# Reshaping a minibinder against ACC deaminase

The starting design was a minibinder of 93 residues with three helices, and the model could not settle on how it sat against its target, 1-aminocyclopropane-1-carboxylate (ACC) deaminase from Burkholderia. All structures and binding changes here were computed from predicted interfaces, not measured.

Target sequence, possibly one domain of the protein: MPSCDETAAARWWQPPSSPTLVCIVGDDTLPAACCGALANRLAGVPQVALLSCAEPARLHALWLDARERMPAEAAQVERALGRLSRDVRLLLWSQQPASLDWVGGVHGHQTFVVRHCPLTCDETELRRAADAALTLLRSAMRLRIDAEY

Starting binder: HRERIREIAEIIRALLEARRRFGRAGHAAARREYKELARRLFDEADEVEEIKEEYRASGSSEEIYFEIDRFDDAFFAFLNVHHQLQQSAAAHH

Backbone model:
Amino acid sequence: MPSCDETAAARWWQPPSSPTLVCIVGDDTLPAACCGALANRLAGVPQVALLSCAEPARLHALWLDARERMPAEAAQVERALGRLSRDVRLLLWSQQPASLDWVGGVHGHQTFVVRHCPLTCDETELRRAADAALTLLRSAMRLRIDAEY
Amino acid sequence: HRERIREIAEIIRALLEARRRFGRAGHAAARREYKELARRLFDEADEVEEIKEEYRASGSSEEIYFEIDRFDDAFFAFLNVHHQLQQSAAAHH
């Protein structure tokens, strides 16, 4: 069973704010340094938030089975996603992204997947995740600029 | 191409200048210029993304990634300035 105190079910590496349009959701299938390194690469871009979810398949099962009371760990993920505006797009970053598919259904966020499965946390993998986030962000920003200006 | 990325950097420079003029004055011409430059920037960025995918698949040289990183850095700078200007506009209610 997991150690409960040091491993939060949901952790913000780059918290959301009012301009946030994309939230990358990573999980514990990523090498340990990945989320921190990606957050460093994305520093200064508040349009992208970064969340990690521990044991997403287990949390999915807990979330589905919460008939009377949501377990504390599933509640952490639910609350974290609740900070995101409804139009924020989720970008799943995982070696097993299917295990994260359920997070889009928690509050109705559209989900996308980083196409390449990261086996390492090298510059190539960090670039791929950042590029995928940029693609989603550019699409969202193009629509917003067209509507406002 | 490497020349394309350099041209994109010049577009970003012009875009940031237009955004500053639009944010200060709100003139229709500056607003139109900003929108046109933004469309050009996003269209060029889409083409850069296709180039990135091509080079990822082929094991491209580090030189092209250096230029792509400069484009990404400039685009992030644009996003940051855009956000700051939006924050300033919201704070004046």

Each round mutated the current lead, initially this starting design, and was judged against it.

## Round 1

Three binder mutations came together: arginine 31 to proline and phenylalanine 42 to leucine in helix 2, and histidine 82 to alanine in helix 3. None of the old residues had contacts that could be assigned. Predicted binding was about the same. The variant also lacked a reliable placement, so it said little about these positions, and the lead stayed.

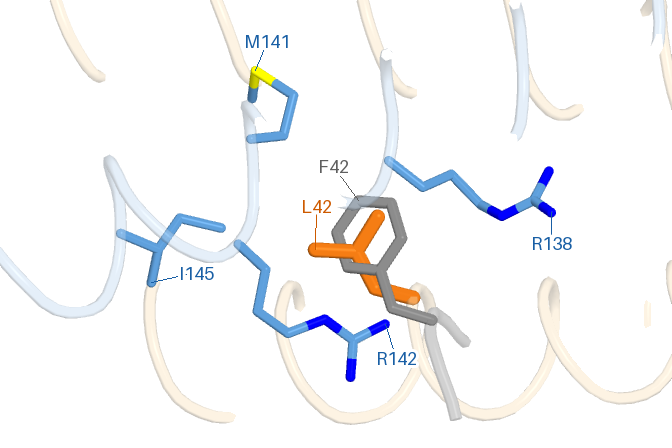
Phenylalanine 42 to leucine near target Arg138, Met141, Arg142 and Ile145, with the old side chain gray, the new one orange and target residues blue. Each close-up shows one of several predicted models, with close polar atoms joined by dashes; the text counts only contacts that most of the models share.

## Round 2

In helix 2 of the still unplaced binder, arginine 39 was changed to histidine. This was predicted to strengthen binding, and the variant became the current lead.

The binder now had a defined position, with His39 hydrogen bonding to target Asp146. Target Arg142 lies nearby, so a shorter, mostly neutral side chain may have reached the aspartate while avoiding repulsion between arginines.

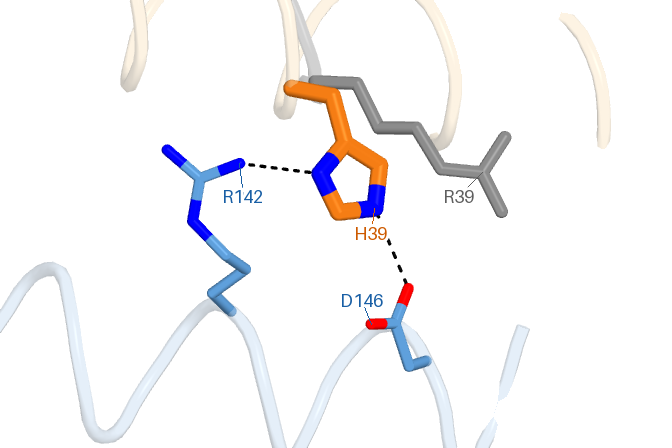
Arginine 39 to histidine, with target Arg142 and Asp146.

## Round 3

Binder Phe76, in helix 3, rested against target Val45 and Leu134. Mutating phenylalanine 76 to alanine gave what was expected to be a weaker binder, and it was discarded. The model could no longer place it reliably, suggesting that this particular lead depended on the ring's hydrophobic contact.

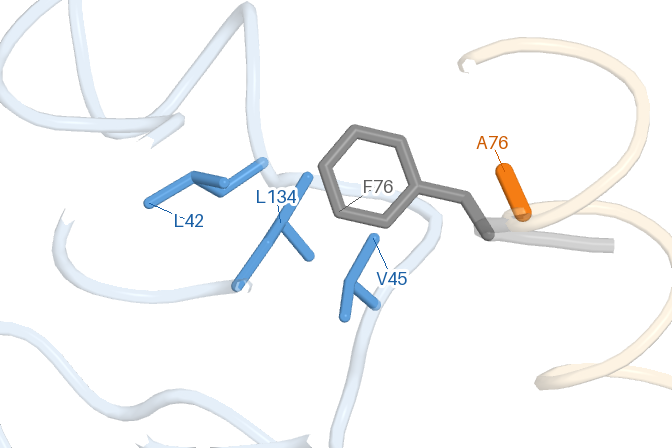
Phenylalanine 76 to alanine, with target Leu42, Val45 and Leu134.

## Round 4

Glutamine 87 to leucine altered a helix 3 residue that only grazed Ser18 in a target loop. Predicted binding hardly moved, and the lead was retained. Leucine found no lasting partner, and binder His82 lost contact with target Tyr149. Position 87 was probably too peripheral to matter much.

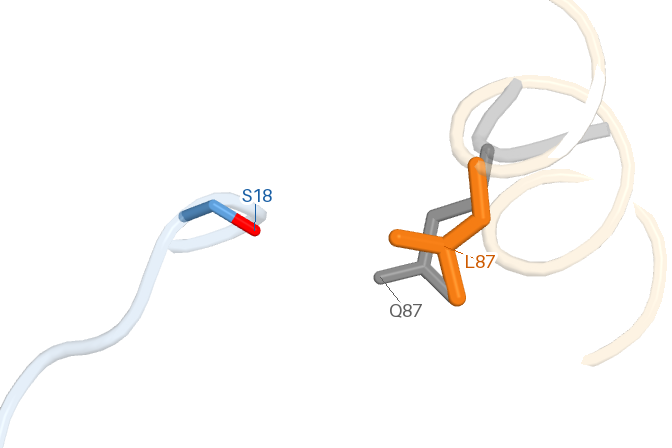
Glutamine 87 to leucine, with target Ser18.

## Round 5

Binder His83, in helix 3, leaned on the target's loop residue Pro19. With histidine 83 changed to asparagine, binding was expected to stay much the same, so the lead stood.

Asparagine kept the proline contact, which apparently did not require a ring. Elsewhere, binder Asp72 gained a salt bridge to target Arg127, while binder Tyr65 and His82 left target Arg127 and Tyr149, respectively.

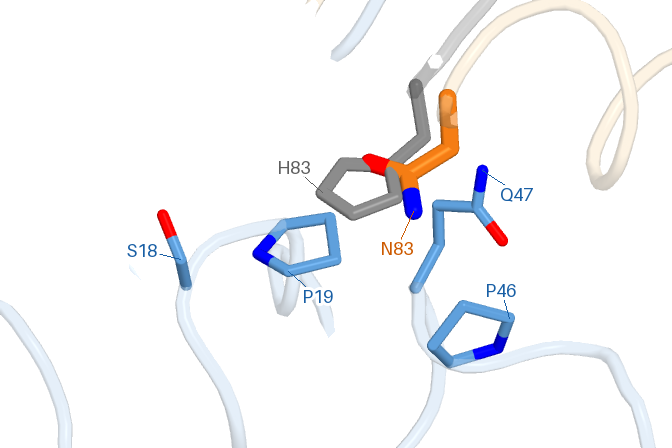
Histidine 83 to asparagine, with target Ser18, Pro19, Pro46 and Gln47.

## Round 6

Alanine 45 to serine added a hydroxyl where the binder's helix 2 lay against target Arg138. The mutation was predicted to weaken binding and was dropped. No dependable arrangement of the complex remained. A hydroxyl may be costly to bury here, and serine also favors helices less than alanine does.

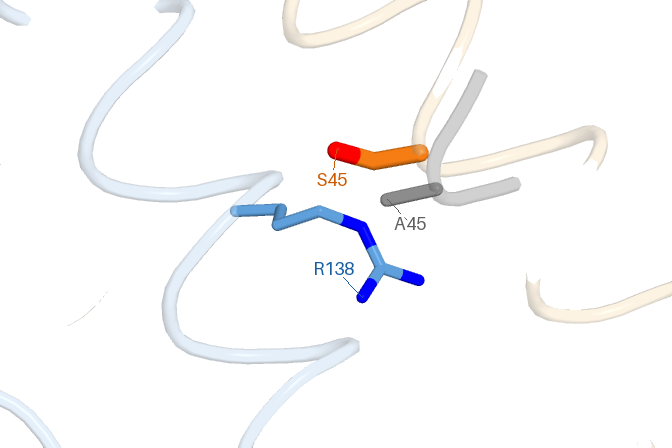
Alanine 45 to serine, with target Arg138.

## Round 7

In helix 3, binder Asp72 touched target Leu134 and sat near the similarly charged target Asp131. Lengthening aspartate 72 to glutamate left predicted binding essentially unchanged, and the lead was kept.

Glutamate formed a salt bridge with target Arg127 but gave up the leucine contact and remained close to Asp131. The gain and loss may have canceled.

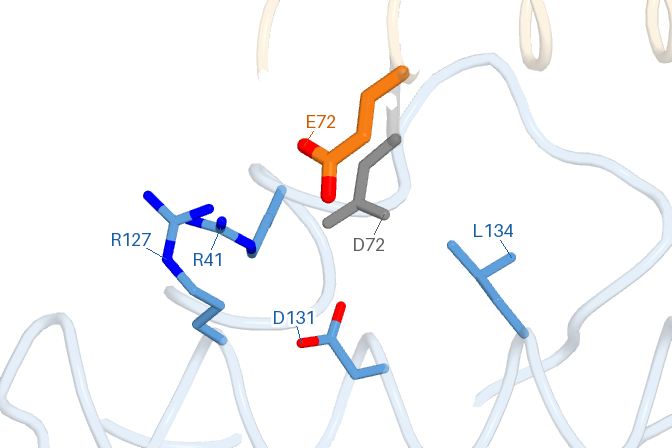
Aspartate 72 to glutamate, with target Arg41, Arg127, Asp131 and Leu134.

## Round 8

This round combined arginine 31 to tyrosine, aspartate 72 to asparagine and leucine 79 to phenylalanine. Binder Arg31 had hydrogen bonded to the backbone of target Glu148 and touched Tyr149. Binder Asp72 lay by target Asp131 and Leu134, and binder Leu79 nestled against target Gln47, Leu137 and Met141.

The variant was expected to be neither a stronger nor a weaker binder, and was not adopted. Tyr31 kept the same partners, while Asn72 removed the charge repulsion. Phe79 extended its packing to target Leu134 and Arg138 and made a backbone hydrogen bond with Gln47. Binder Glu49 gained a hydrogen bond to target Thr135, but binder Tyr34 and His82 lost target Tyr149, possibly offsetting the gains.

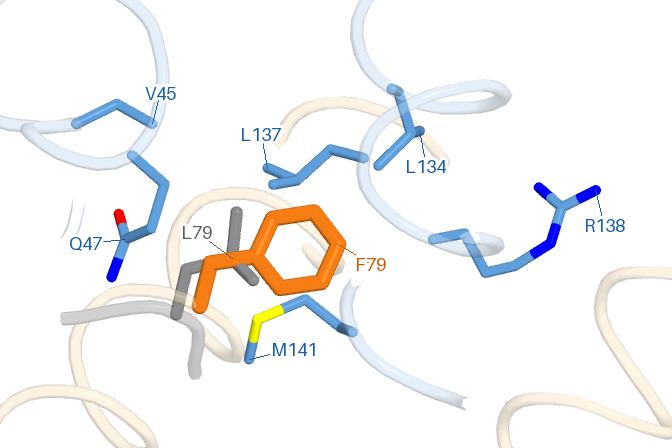
Leucine 79 to phenylalanine, with target Gln47, Leu134, Leu137, Arg138 and Met141.

## Round 9

The next mutations were histidine 39 to glutamine, aspartate 69 to asparagine and phenylalanine 75 to tryptophan. The old residues had supplied, respectively, the hydrogen bond to target Asp146, salt bridges to target Arg41 and Arg127, and packing against target Arg138.

Together they were predicted to weaken binding, and were rejected. The binder's position became uncertain. Lost charge pairing, altered hydrogen bonding or an oversized ring could each have contributed.

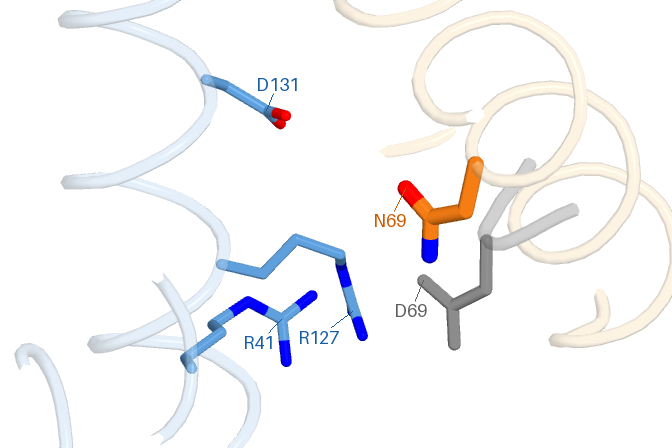
Aspartate 69 to asparagine, with target Arg41, Arg127 and Asp131.

## Round 10

Tyrosine 65 to phenylalanine removed the hydroxyl from a helix 3 ring lying against target Arg127. No real change in binding was predicted, and the lead remained.

Phenylalanine held no persistent target contact. Binder Glu53 gained a salt bridge to target Arg115, and binder His82 slipped off target Tyr149. The tyrosine's contact seemed either minor or replaceable.

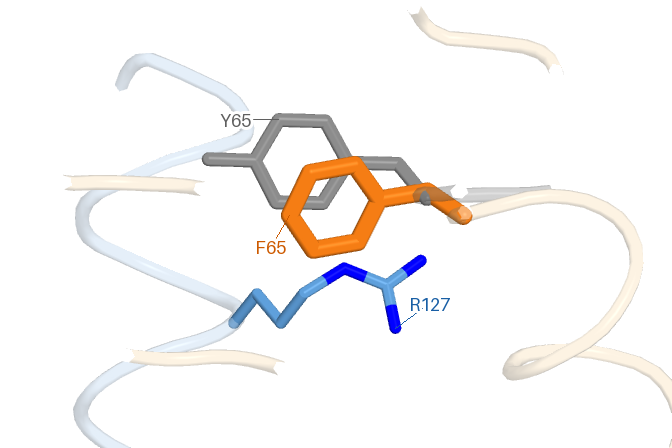
Tyrosine 65 to phenylalanine, with target Arg127.

## Round 11

Phenylalanine 22 to leucine, alanine 38 to glycine and leucine 79 to glutamine affected all three binder helices. Phe22 had touched target Tyr149, Ala38 had brushed target Ile145, and Leu79 had covered target Gln47, Leu137 and Met141.

The result was expected to be a much weaker binder and was set aside. It had no clear binding position. Glutamine put a polar group on a largely hydrophobic patch and glycine may have loosened helix 2, though no mutation was tested separately.

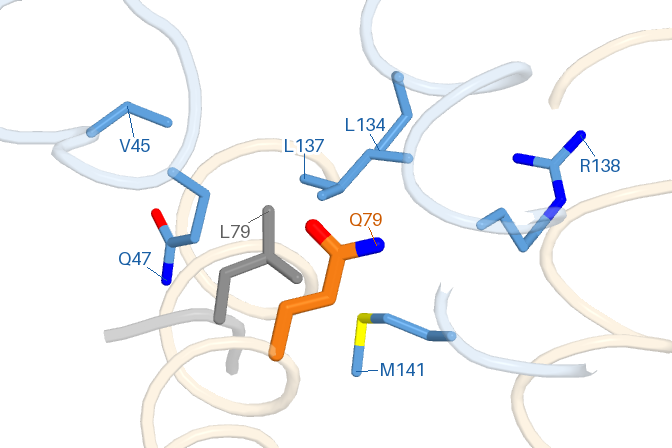
Leucine 79 to glutamine, with target Gln47, Leu137 and Met141.

## Round 12

Binder Gln86, late in helix 3, hydrogen bonded to target Glu148. Changing glutamine 86 to histidine had little predicted effect on binding, leaving the lead in place.

Histidine merely skimmed target Glu148 and Tyr149. Binder Lys35 gained contact with target Asp146, while binder His82 lost Tyr149. The original hydrogen bond was probably worth little, as is common at exposed edges.

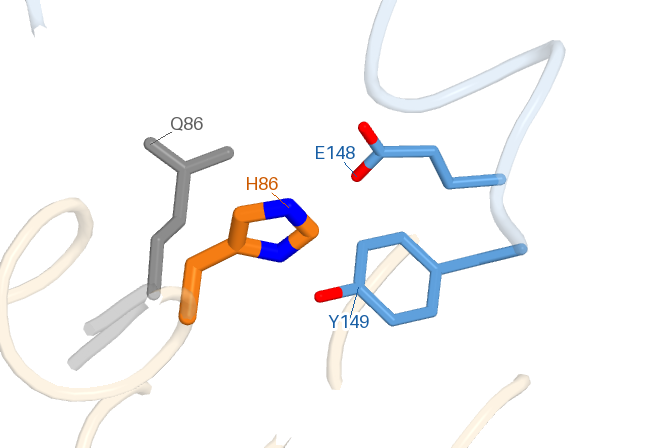
Glutamine 86 to histidine, with target Glu148 and Tyr149.

## Round 13

Histidine 82 to phenylalanine replaced a helix 3 residue that contacted target Met141, Ile145 and Tyr149. The variant was expected to bind about as well as the current lead, which was kept. Phenylalanine retained Met141 and Ile145 but not Tyr149, so a more hydrophobic ring apparently offered no net advantage.

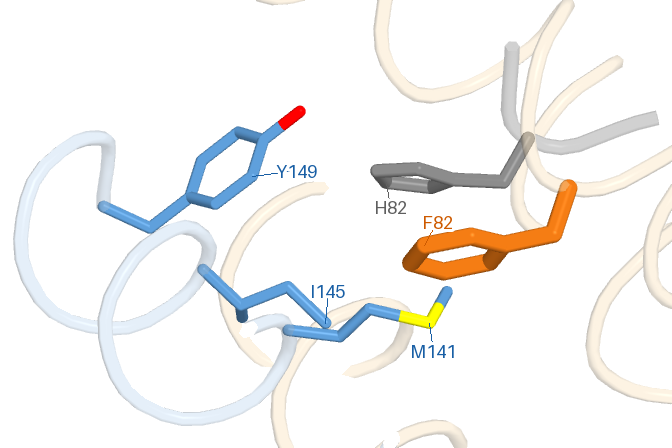
Histidine 82 to phenylalanine, with target Met141, Ile145 and Tyr149.

## Round 14

Phenylalanine 42 to methionine came with lysine 52 to arginine and leucine 85 to lysine. Binder Phe42 had lain across Arg138, Met141, Arg142 and Ile145 on a target helix. Binder Lys52 had formed a salt bridge with target Asp131, and binder Leu85 had only just reached target Tyr149.

The set was predicted to weaken binding sharply and was abandoned. The model found no convincing placement. Losing the broad, rigid ring at position 42 was a plausible cause, but the other mutations could have shared responsibility.

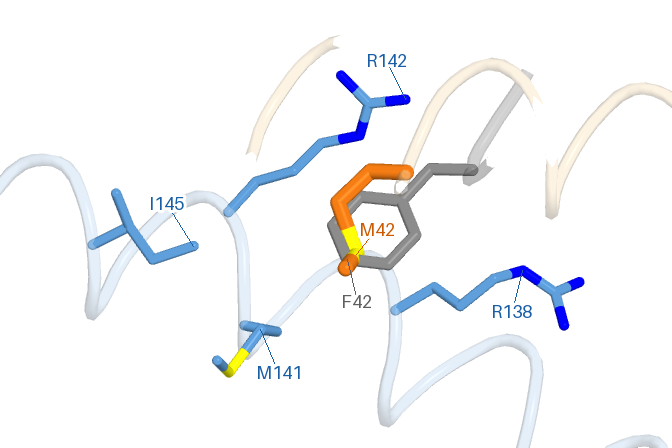
Phenylalanine 42 to methionine, with target Arg138, Met141, Arg142 and Ile145.

## Round 15

This variant carried alanine 38 to serine, glutamate 49 to arginine and leucine 79 to isoleucine. In the lead, Ala38 lightly touched target Ile145, Glu49 sat near the negative target Asp131, and Leu79 met target Gln47, Leu137 and Met141.

A far weaker binder was expected, with no reliable placement, and the lead stayed. Arginine might have suited Asp131 but would also have approached the positive target Arg138. Isoleucine's different branching or serine's polarity may have disturbed packing as well.

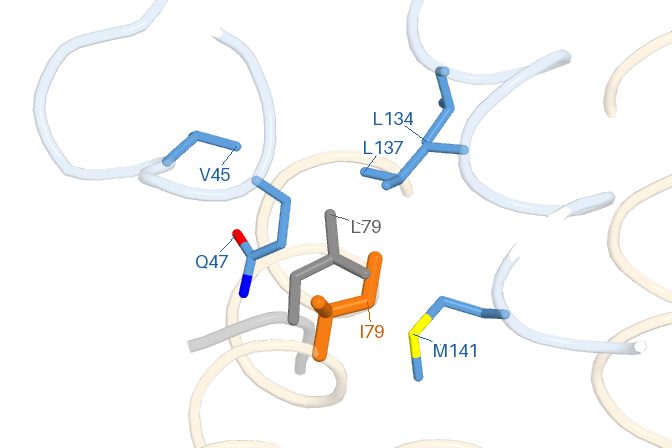
Leucine 79 to isoleucine, with target Gln47, Leu137 and Met141.

## Round 16

Helix 2 received arginine 31 to valine, alanine 38 to lysine and glutamate 49 to proline. The old residues had been next to target Glu148 and Tyr149, Ile145, and Asp131, respectively.

These mutations were predicted to weaken binding greatly and were not kept. The complex again lost its defined arrangement. Proline may have distorted the helix, and lysine may have crowded Ile145, but their effects could not be separated.

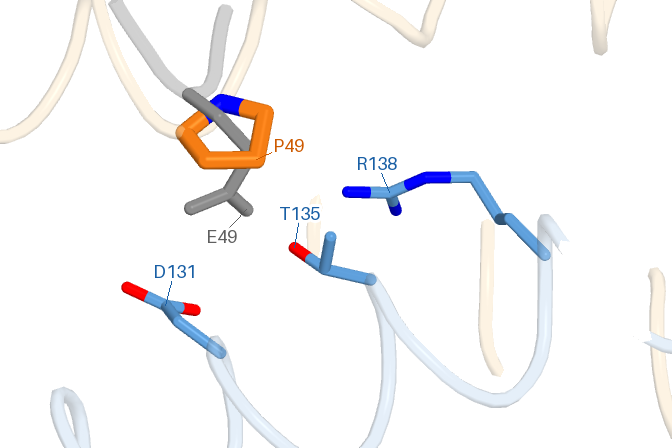
Glutamate 49 to proline, with target Asp131, Thr135 and Arg138.

## Round 17

Binder Arg56, in helix 2, formed a salt bridge with target Asp131 while pressing against the positively charged target Arg128. Arginine 56 to tyrosine was predicted to strengthen binding greatly, and this variant became the current lead.

The ring settled against target Thr124, Arg127 and Arg128, and the tyrosine hydrogen bonded to Asp131. Binder Glu53 gained a salt bridge to Arg128, although binder His82 lost target Tyr149. Tyrosine probably helped by removing repulsion and adding packing while preserving a polar link to the aspartate.

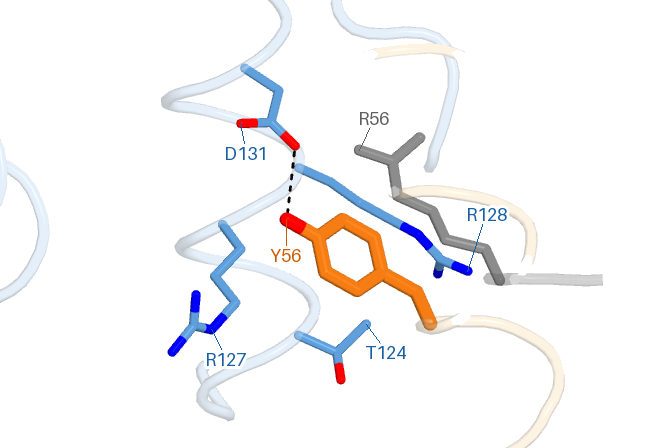
Arginine 56 to tyrosine, with target Thr124, Arg127, Arg128 and Asp131.

## Round 18

Glutamate 49 to asparagine was combined with phenylalanine 76 to alanine and glutamine 86 to valine. In this lead, Glu49 formed a salt bridge with target Arg138 but lay against the negative target Asp131. Phe76 contacted target Val45 and Leu134, and Gln86 only grazed target Glu148.

The variant was expected to be a stronger binder and became the current lead. Asn49 hydrogen bonded to target Thr135 and the backbone of Asp131, without the charge conflict. Ala76 scarcely reached Val45, and Val86 had no regular partner. Binder Arg19 gained a salt bridge to target Glu148, and binder Tyr34 and Lys35 shifted from target Tyr149 to Ile145 and the Asp146 backbone, respectively. Binder Phe22 also left Tyr149.

Asn49 offered the clearest chemical explanation, but was not tested alone. Ala76, unfavorable in round 3, may have been tolerated because Tyr56 now helped anchor the binder.

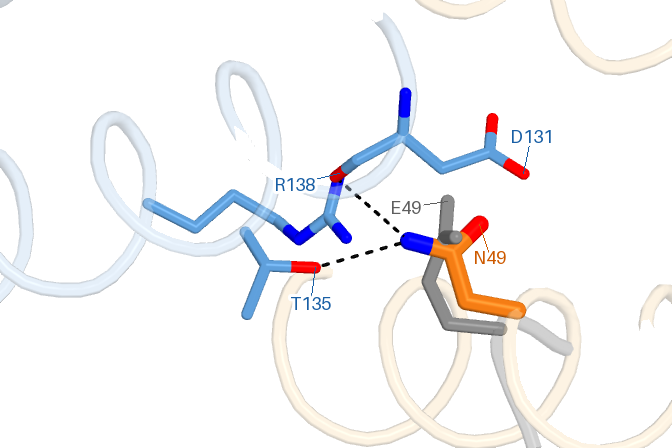
Glutamate 49 to asparagine, with target Asp131, Thr135 and Arg138.

## What the predictions favor

The best design came from round 18 and carried His39, Asn49, Tyr56, Ala76 and Val86. It had a confidently modelled interface and was expected to be a far stronger binder than the starting design.

Final binder: HRERIREIAEIIRALLEARRRFGRAGHAAARREYKELAHRLFDEADEVNEIKEEYYASGSSEEIYFEIDRFDDAFAAFLNVHHQLVQSAAAHH

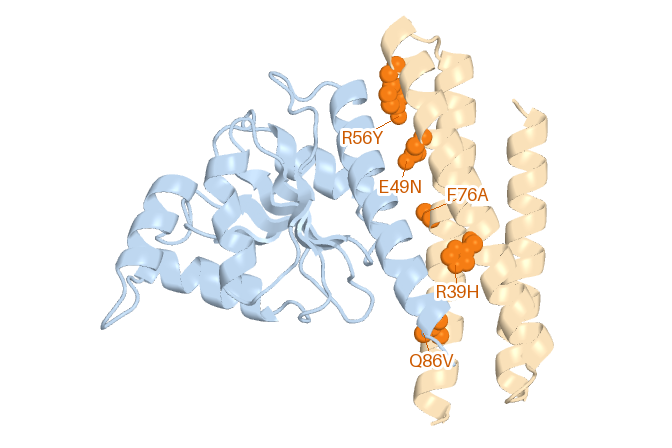
The final complex, with the target pale blue, the binder pale orange and side chains that differ from the start as orange spheres.

The predictions favor a binder that lays helix 2 along the target's helical surface from Thr124 to Asp146, with helix 3 alongside. The clearest gains came from replacing binder arginines near target arginines with rings able to hydrogen bond: histidine at 39, facing Arg142 and Asp146, and tyrosine at 56, facing Arg128 and Asp131. A neutral amide at 49 appears to suit target Asp131 and Thr135.

The modelled packing relies on binder Phe42, Phe75 and a sizeable hydrophobic residue at 79, around target Leu137, Arg138 and Met141, with small alanines at binder positions 38 and 45. Binder Asp43, Asp46, Glu53 and Asp69 complement the target's arginines, and binder Lys52 pairs with target Asp131. Binder positions 82, 83, 86 and 87 tolerated the substitutions tried, whereas the need for a ring at 76 depended on the rest of the design.

The predictions argue against like charges facing each other and against serine at binder position 45. Less certainly, because the mutations came in groups, they also discourage glycine or proline within helix 2, polar residues at 38 or 79, and giving up the ring at 42.